# Substitutions in a minibinder against distal membrane-arm assembly complex protein 2

The target is distal membrane-arm assembly complex protein 2 isoform X1 from Passeriformes, or possibly one domain of it.

Target sequence: MAALRAVRGSRGAPALRPPPGQRRGSSGGLRAHLGRWGQHLEAAAGWAERWRLRNLNAPRPTLRLTPDIAAAEFTLSCGGGVRFLGQPRWLRPGALRELPRLRHLPVVGVDLSGTPVTYGGLDNLVSLAHLAHLDLSGCPHLSDWALGRLHVFSGTLQHLALARCPQVSERGLAALHHLSSLRSLDLSGIPVPSPGRFRALLEAALPGCRILGLEEPRE

Starting binder sequence: MDFPELKERYERMLRERFGPELRPPILGELFLVSQERAAAGQPGALSPEAFERVVARVAREYEAHRR

The two are predicted to dock like this:
Amino acid sequence: MAALRAVRGSRGAPALRPPPGQRRGSSGGLRAHLGRWGQHLEAAAGWAERWRLRNLNAPRPTLRLTPDIAAAEFTLSCGGGVRFLGQPRWLRPGALRELPRLRHLPVVGVDLSGTPVTYGGLDNLVSLAHLAHLDLSGCPHLSDWALGRLHVFSGTLQHLALARCPQVSERGLAALHHLSSLRSLDLSGIPVPSPGRFRALLEAALPGCRILGLEEPRE
Amino acid sequence: MDFPELKERYERMLRERFGPELRPPILGELFLVSQERAAAGQPGALSPEAFERVVARVAREYEAHRR
């Protein structure tokens, strides 16, 4: 394929390169040629990583899987964990073979902490009717817009963790006002401009919810 | 200021215009702007012009994100 076509994401991903450096020396033609191959290899690696993320986050088929099993397969494939109603333990990666035996039980917990889940990947979770616990802490690809999608869990979600999500800001967190069933919300490691004021806003929107994080900065 | 009343007012104004995925971030932004105004000694409720500016901005940013 010619030059492994670069794909621009919905964000301004750098498909652009800095101005090329100057060639030097009597073997300048060879070095410039090798430099072009290095640039192609870097573009191909960028393509492969984006393709891998897209593949991991692709919607699981629900015609052959229940929504709960599809969500569980997605979660385990990403390296996360799931908990089914009435089961004492979380299922972790390596337990994919156990999912068919659990297909009649609802998923009540999803742990995607530290996983490469994306905005689109959340499509795998939105049909969960009994989700009570969701951990999205440390997810590097989740931005503020992903948090608006959590509205589907407003009647069931009791525990939400978003600790140390690098692309989440107070703009995204302000969208959580719809989660009226929340009992706990972990925002540890998410900096906001005025933590005390922002905590007051969330407490007014989510009465009875224990909020972790939003601490005033120290010296 | 009565936060539940303000939230219901803004929700009513948005319910027919936006679906359930976009309404939470629009409302969230409206709450942030209203809180900033209250901290500056202004009324928390936005004028119609300020309300529409926030709504238009968030809607544009959402559409840009979807692409």
């Amino acid at each position: 394929m010619a030059a492994l076509r670069a794909v621009r994401g919905s964000r301004g991903a750098p498909a652009l390169r800095p101005p090329p450096g100057q060639r030097r020396g009597s073997s300048g033609g060879l070095r410039a040629h090798l430099g072009r191959w290095g640039q192609h290899l870097e573009a191909a690696a960028g393509w492969a990583e984006r393709w891998r993320l897209r593949n991991l986050n692709a919607p699981r088929p629900t015609l052959r899987l229940t929504p709960d099993i599809a969500a569980a397969e997605f979660t385990l494939s990403c390296g996360g964990g799931v908990r089914f109603l009435g089961q004492p333990r979380w299922l972790r990666p390596g337990a994919l073979r156990e999912l068919p035996r659990l297909r009649h039980l609802p998923v009540v917990g999803v742990d995607l902490s530290g996983t490469p889940v994306t905005y689109g990947g959340l499509d795998n979770l939105v049909s969960l009717a009994h989700l009570a616990h969701l951990d999205l802490s440390g997810c590097p690809h989740l931005s503020d817009w992903a948090l608006g999608r959590l509205h589907v869990f407003s009647g069931t979600l009791q525990h939400l963790a978003l600790a140390r999500c690098p692309q989440v800001s107070e703009r995204g967190l302000a969208a959580l006002h719809h989660l009226s069933s929340l009992r706990s919300l972990d925002l540890s490691g998410i900096p906001v401009p005025s933590p005390g004021r922002f905590r007051a806003l969330l407490e007014a929107a989510l009465p009875g919810c224990r909020i972790l994080g939003l601490e005033e900065p120290r010296e | 200021m009565d936060f539940p009343e303000l939230k219901e007012r803004y929700e009513r104004m948005l319910r027919e215009r936006f679906g359930p995925e976009l309404r939470p971030p629009i409302l969230g932004e409206l709450f942030l702007v209203s809180q900033e105004r209250a901290a500056a000694g202004q009324p928390g409720a936005l004028s119609p012009e300020a309300f529409e500016r926030v709504v238009a901005r968030v809607a544009r940013e959402y559409e840009a994100h979807r692409r």

All structures and effects on binding described here are computed, and none has been tested experimentally.

## Trial 1: K7Y

The binder's K7, in helix 1, rests against target H177 and hydrogen-bonds to its backbone. Is K7Y predicted to bind more strongly than the starting design, our initial baseline?

No, it appears to bind far more weakly, and the model cannot place it reliably. A bulky, rigid ring may fit poorly where flexible lysine lay.

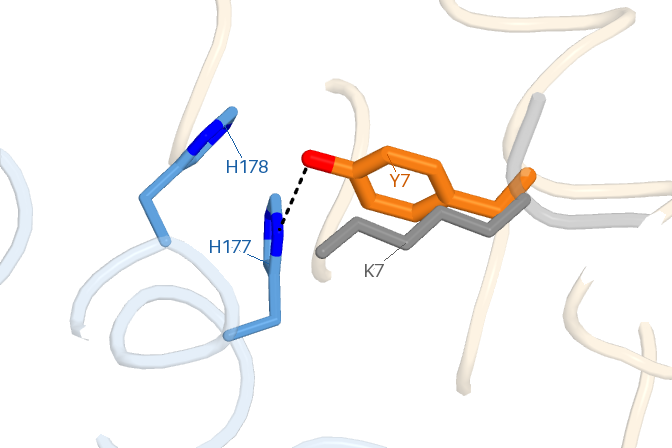
K7Y, with the old side chain in gray, the new one in orange, and target H177 and H178 in blue. In every panel, a dashed line is a polar contact in that particular model; the text follows the consensus of the predictions, so the two can differ.

## Trial 2: E21Y and A39D

In binder helix 2, E21 hydrogen-bonds to target Y119 and forms a salt bridge with target R149, while A39 touches target R197. What do E21Y and A39D do to binding?

They greatly weaken predicted binding, leaving no dependable pose. Tyrosine cannot keep the salt bridge, a plausible cause, though A39D may contribute.

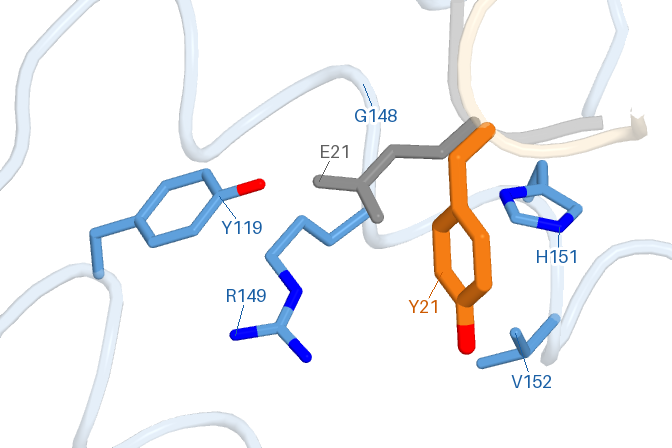
E21Y beside target Y119, R149 and H151.

## Trial 3: E29R

The binder's E29, in helix 2, forms a salt bridge with target R171. Does E29R compromise binding?

Yes, predicted binding suffers badly, and no convincing pose emerges. The charge reversal probably turns attraction to R171 into repulsion.

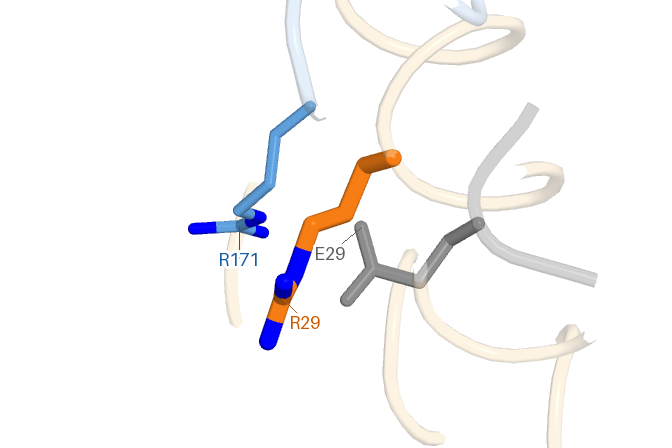
E29R near target R171, with the variant laid onto the earlier design's pose.

## Trial 4: L27V, A39V and R67S

In binder helix 2, L27 touches target H177 and A39 touches target R197; the binder's terminal R67 has no lasting contact. Is binding enhanced by L27V, A39V and R67S?

No, it is predicted to be sharply diminished. Both valines keep their partners, but the binder shifts, losing P20's contact with target H151 and E21's hydrogen bond to target Y119. Valine's branching near the backbone may suit this helix poorly.

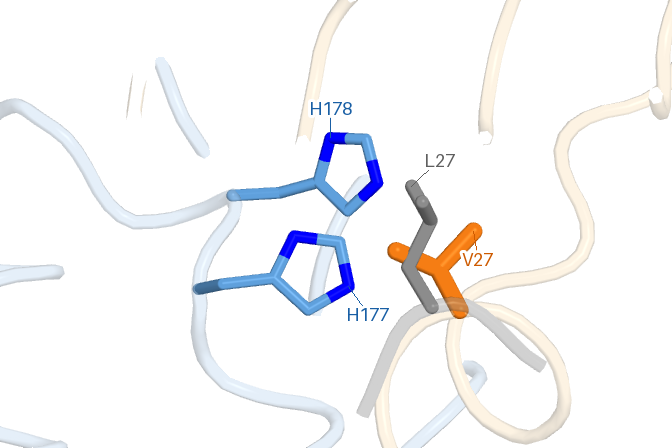
L27V beside target H177 and H178.

## Trial 5: P20H, G28S and R67Y

In binder helix 2, P20 meets target H151 and G28 grazes target A174, A175 and H177; binder R67 lacks a steady partner. Would P20H, G28S and R67Y make the design bind differently from the baseline?

Yes, it is expected to bind much more weakly, and its placement becomes uncertain. There may be little room for a side chain at position 28, although the substitutions are not tested separately.

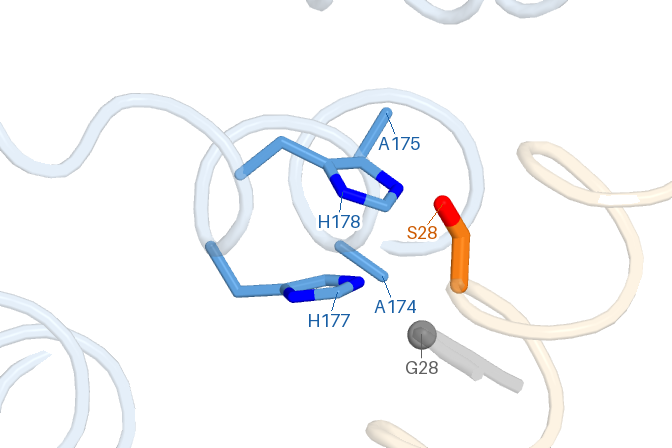
G28S among target A174, A175, H177 and H178.

## Trial 6: E11D, L27F and E29L

The binder's E11, in helix 1, brushes target H178, while L27 touches target H177 and E29 pairs with target R171. Is the variant with E11D, L27F and E29L predicted to bind more strongly?

No, it appears to bind more weakly. In a shifted pose, D11 still brushes H178, F27 loses steady contact, and L29 lies against target R171 and A174. That new packing probably cannot repay the lost salt bridge and H177 contact.

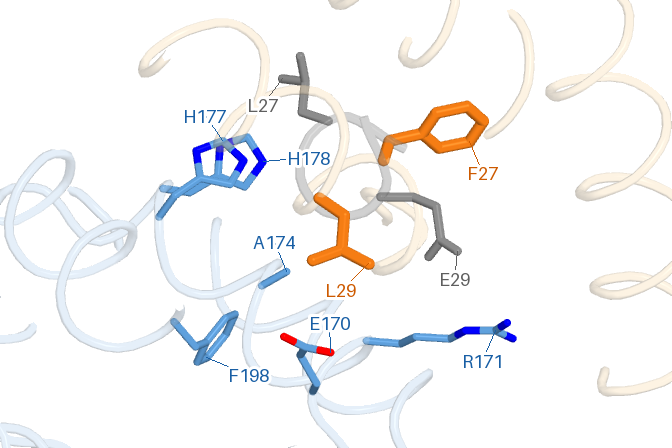
E29L and L27F with target R171, A174 and H177.

## Trial 7: H65F

The binder's H65, in helix 3, sits against target Y119 and W145. What does H65F do to binding?

It strengthens predicted binding and becomes the baseline. F65 keeps both partners, and its less polar ring likely suits these aromatic neighbors better. Elsewhere, binder K7 gains a hydrogen bond to target H177, and binder P25 reaches target G148.

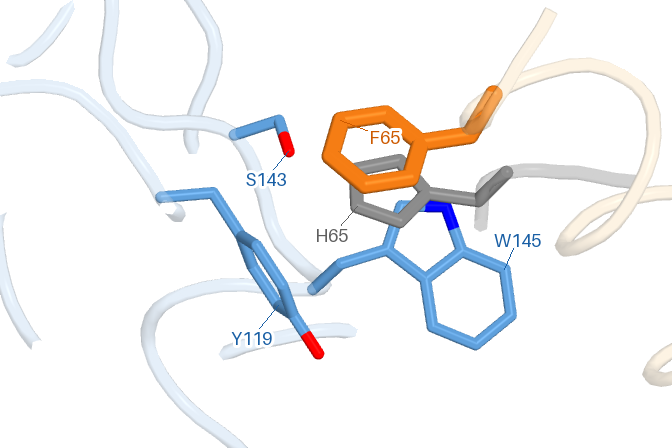
H65F beside target Y119, S143 and W145.

## Trial 8: R9E, P24N and Y62F

The binder's R9, in helix 1, has no lasting contact. Its P24, in helix 2, touches target H151 and H178, and its Y62, in helix 3, meets target W145 and hydrogen-bonds to target Y119. Do R9E, P24N and Y62F compromise binding?

They don't; they strengthen it in the model, and all three enter the baseline. N24 touches target H177 and H178, and its backbone hydrogen-bonds to H177, as proline's did in the starting design. F62 keeps W145 but gives up the hydrogen bond. Better seating around H177 may help, but no single substitution can be credited.

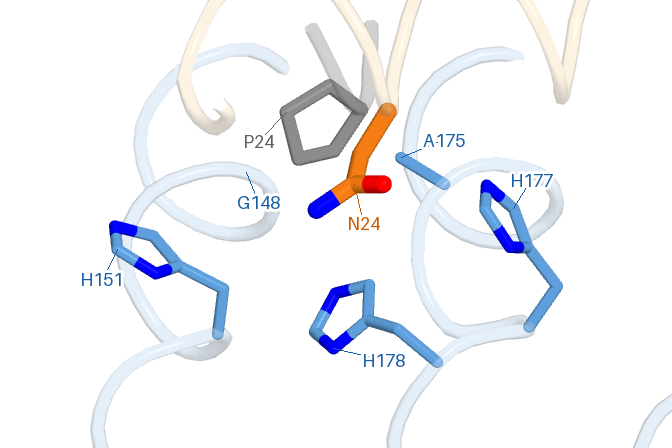
P24N near target H151, H177 and H178.

## Trial 9: L22I, L27T and E61V

In binder helix 2, L22 skims target W145 and L27 touches target H177. In helix 3, E61 lies against W145 and forms a salt bridge with target R171. Is binding enhanced by L22I, L27T and E61V?

No, predicted binding is greatly diminished, with no trustworthy pose. Losing the salt bridge may matter, as may placing three beta-branched residues in helices.

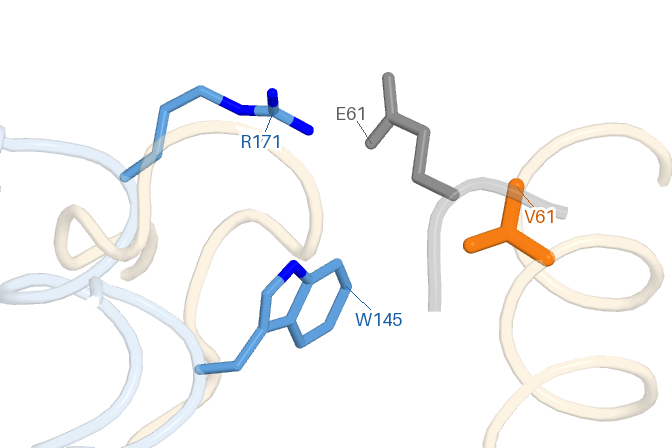
E61V near target W145 and R171, with the variant laid onto the earlier design's pose.

## Trial 10: E29S and F65V

Binder E29 pairs with target R171, and binder F65 covers target Y119 and W145. Would E29S and F65V make the design bind any differently?

Yes, far more weakly, according to the prediction. The binder moves, and neither new residue holds a contact. Serine lacks the charge for R171, and valine is probably too short to reach the aromatic pair.

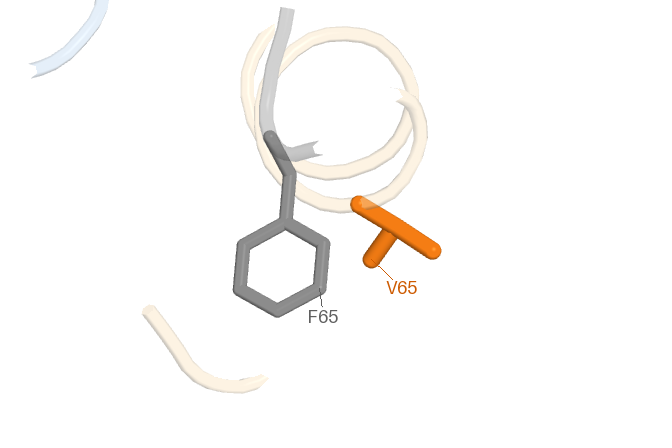
F65V, with the old binder laid onto the new pose and no target residue close enough to draw.

## Trial 11: Q35S

The binder's Q35, in helix 2, lies along target R197 and hydrogen-bonds to its backbone. Is Q35S predicted to bind more strongly?

No, it appears comparable, so the baseline keeps glutamine. S35 scarcely reaches R197, suggesting that this hydrogen bond contributes little.

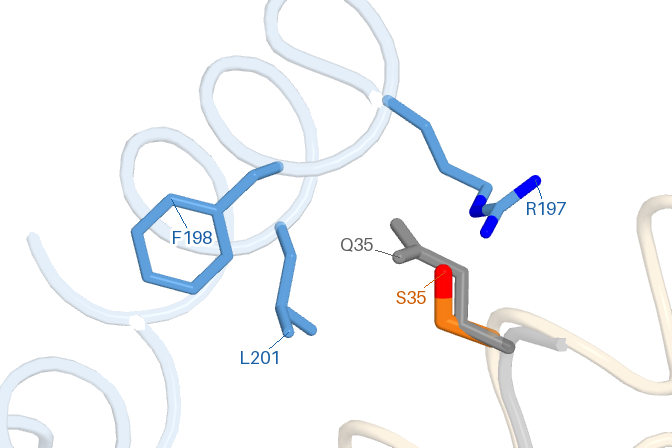
Q35S near target R197, F198 and L201.

## Trial 12: N24F and L27N

Binder N24 touches target H177 and H178, with a backbone hydrogen bond to H177, which binder L27 also contacts. What do N24F and L27N do to binding?

They weaken predicted binding severely. The pose changes: F24 meets target H151 and H178 without the hydrogen bond, and N27 only grazes H177. Together they probably loosen the hold around that histidine.

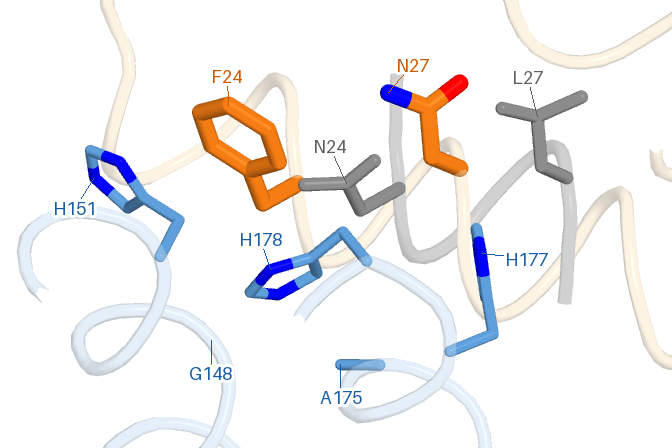
N24F and L27N with target H151, H177 and H178.

## Trial 13: P25L and A45L

The binder's P25, in helix 2, rests on target W145 and A175, while its loop residue A45 has no steady partner. Do P25L and A45L compromise binding?

They don't; predicted binding improves, and both join the baseline. L25 contacts target W145, G148 and A175, and binder E21 gains packing against target Y119 and G148, though some contacts elsewhere lapse. L45 remains unengaged, so better filling by L25 is the likelier, but unproven, explanation.

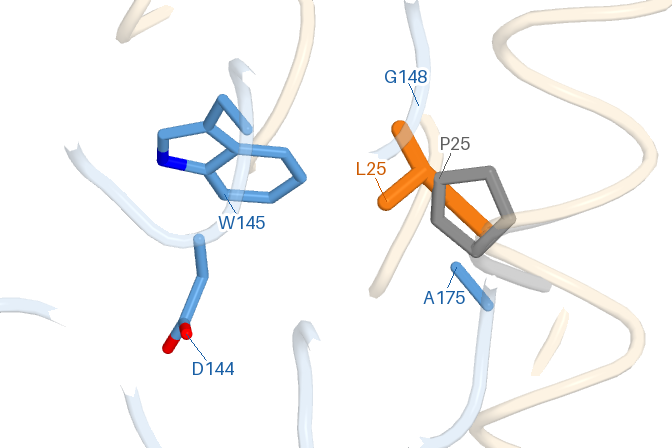
P25L among target W145, G148 and A175.

## Trial 14: Q35R and F62Y

Binder Q35 touches target R197 and L201 and hydrogen-bonds to R197's backbone; binder F62 meets target W145. Is binding enhanced by Q35R and F62Y?

No, predicted binding is essentially unaltered, and the baseline stands. Y62 keeps W145. R35 forms a salt bridge with target E170 but sits near positively charged R197, so attraction and repulsion may cancel.

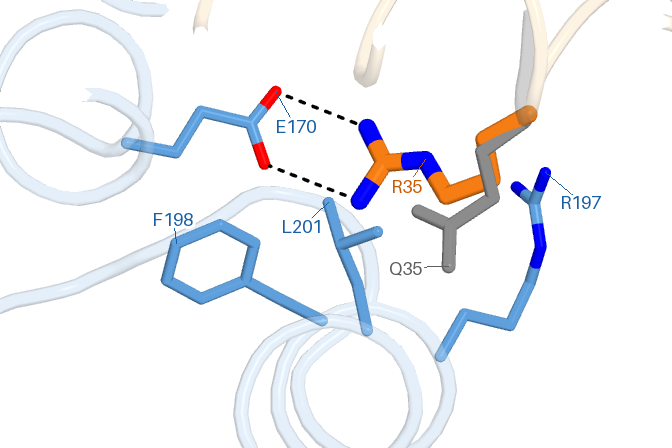
Q35R near target E170, R197 and L201.

## Trial 15: F3M, Q35E and F65M

The binder's F3, in helix 1, covers target L201, A204 and A205. Its Q35 meets target R197 and L201, and its F65 meets target Y119 and W145. Would F3M, Q35E and F65M make the design bind any differently?

No, essentially no differently in the model, and none is kept. Both methionines retain the rings' partners, suggesting that long nonpolar chains can stand in. E35 trades the hydrogen bond to R197 for a salt bridge.

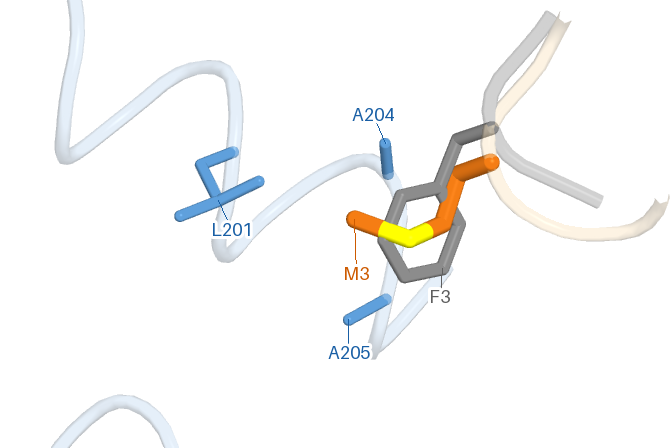
F3M beside target L201, A204 and A205.

## Trial 16: N24A and L32E

Binder N24 contacts target H177 and H178, while binder L32, in helix 2, nestles among target E170, R171, A174 and F198. Is the variant with N24A and L32E predicted to bind more strongly?

No, it appears to bind more weakly. A24 keeps the backbone hydrogen bond to H177 but loses its packing. E32 loses R171 and F198 and puts negative charge beside E170. Repulsion and reduced packing may both contribute.

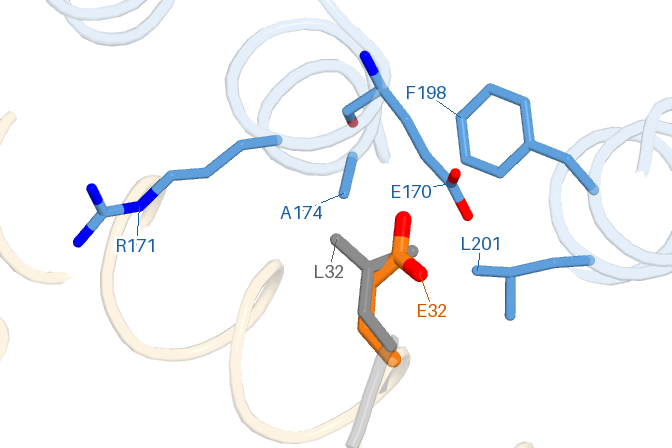
L32E among target E170, R171, A174 and F198.

## Trial 17: F3L

Binder F3 lies over target L201, A204 and A205. What does F3L do to binding?

Nothing notable; predicted binding holds steady, and the baseline keeps F3. L3 touches both alanines but misses L201. As with methionine, this patch seems not to require a ring.

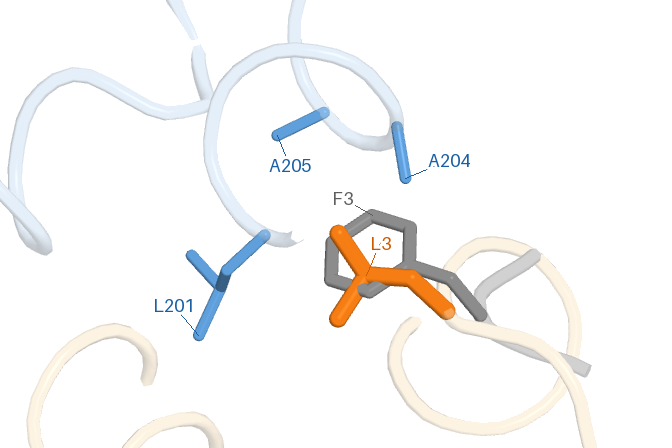
F3L beside target L201, A204 and A205.

## Trial 18: E21I, F62E and F65V

Binder E21 hydrogen-bonds to target Y119, touches target G148 and pairs with target R149. Binder F62 and F65 both meet target W145, and F65 also meets Y119. Do E21I, F62E and F65V compromise binding?

Yes, predicted binding is compromised. I21 lies against target W145, G148 and R149 without the polar bonds, E62 still touches W145, and V65 again loses contact. A poorer hold around Y119 and W145 is a likely cause.

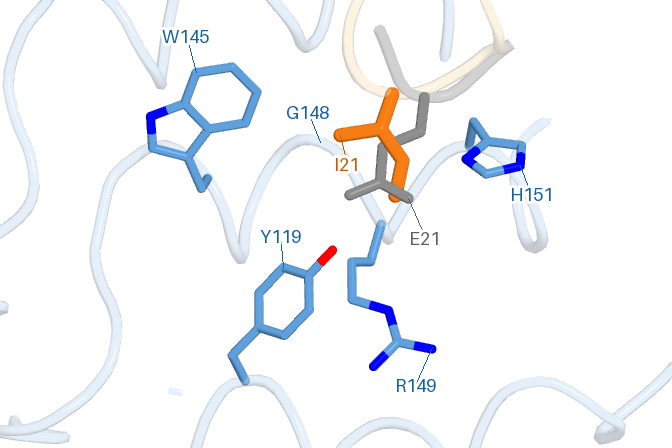
E21I near target Y119, W145, G148 and R149.

## The best design and what the target favors

The best design comes from trial 13 and carries R9E, P24N, P25L, A45L, Y62F and H65F. It is predicted to bind far more strongly than the starting design, with a confidently modeled interface.

Final binder sequence: MDFPELKEEYERMLRERFGPELRNLILGELFLVSQERAAAGQPGLLSPEAFERVVARVAREFEAFRR

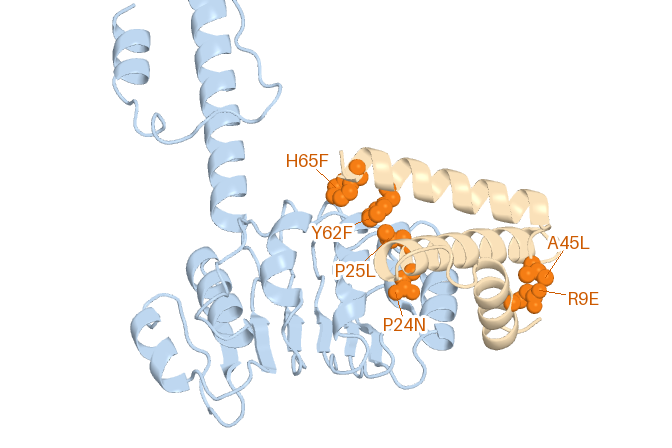
The final complex, with the target in pale blue, the binder in pale orange, and side chains that differ from the start as orange spheres.

The predictions favor an interface carried mainly by binder helices 2 and 3. Around target W145 and Y119, they favor sizable nonpolar side chains: the binder's L25, F62 and F65, with the clearest evidence for F65. Tyrosine at 62 and methionine at 65 appear tolerable, whereas valine at 65 loses contact.

They also favor acidic binder residues opposite the target's arginines: E21 facing R149, and E29 and E61 facing R171. Binder N24 and L27 suit the surface around target H177, and binder L32 suits the patch by target A174 and F198, though these preferences come from combined substitutions. Binder position 3 accepts several large nonpolar residues, and position 35 tolerates varied polar or charged ones.

The predictions argue most directly against arginine at binder position 29 and tyrosine at 7. More tentatively, they favor avoiding negative charge at 32, a side chain at 28, and new beta-branched residues in the contacting helices.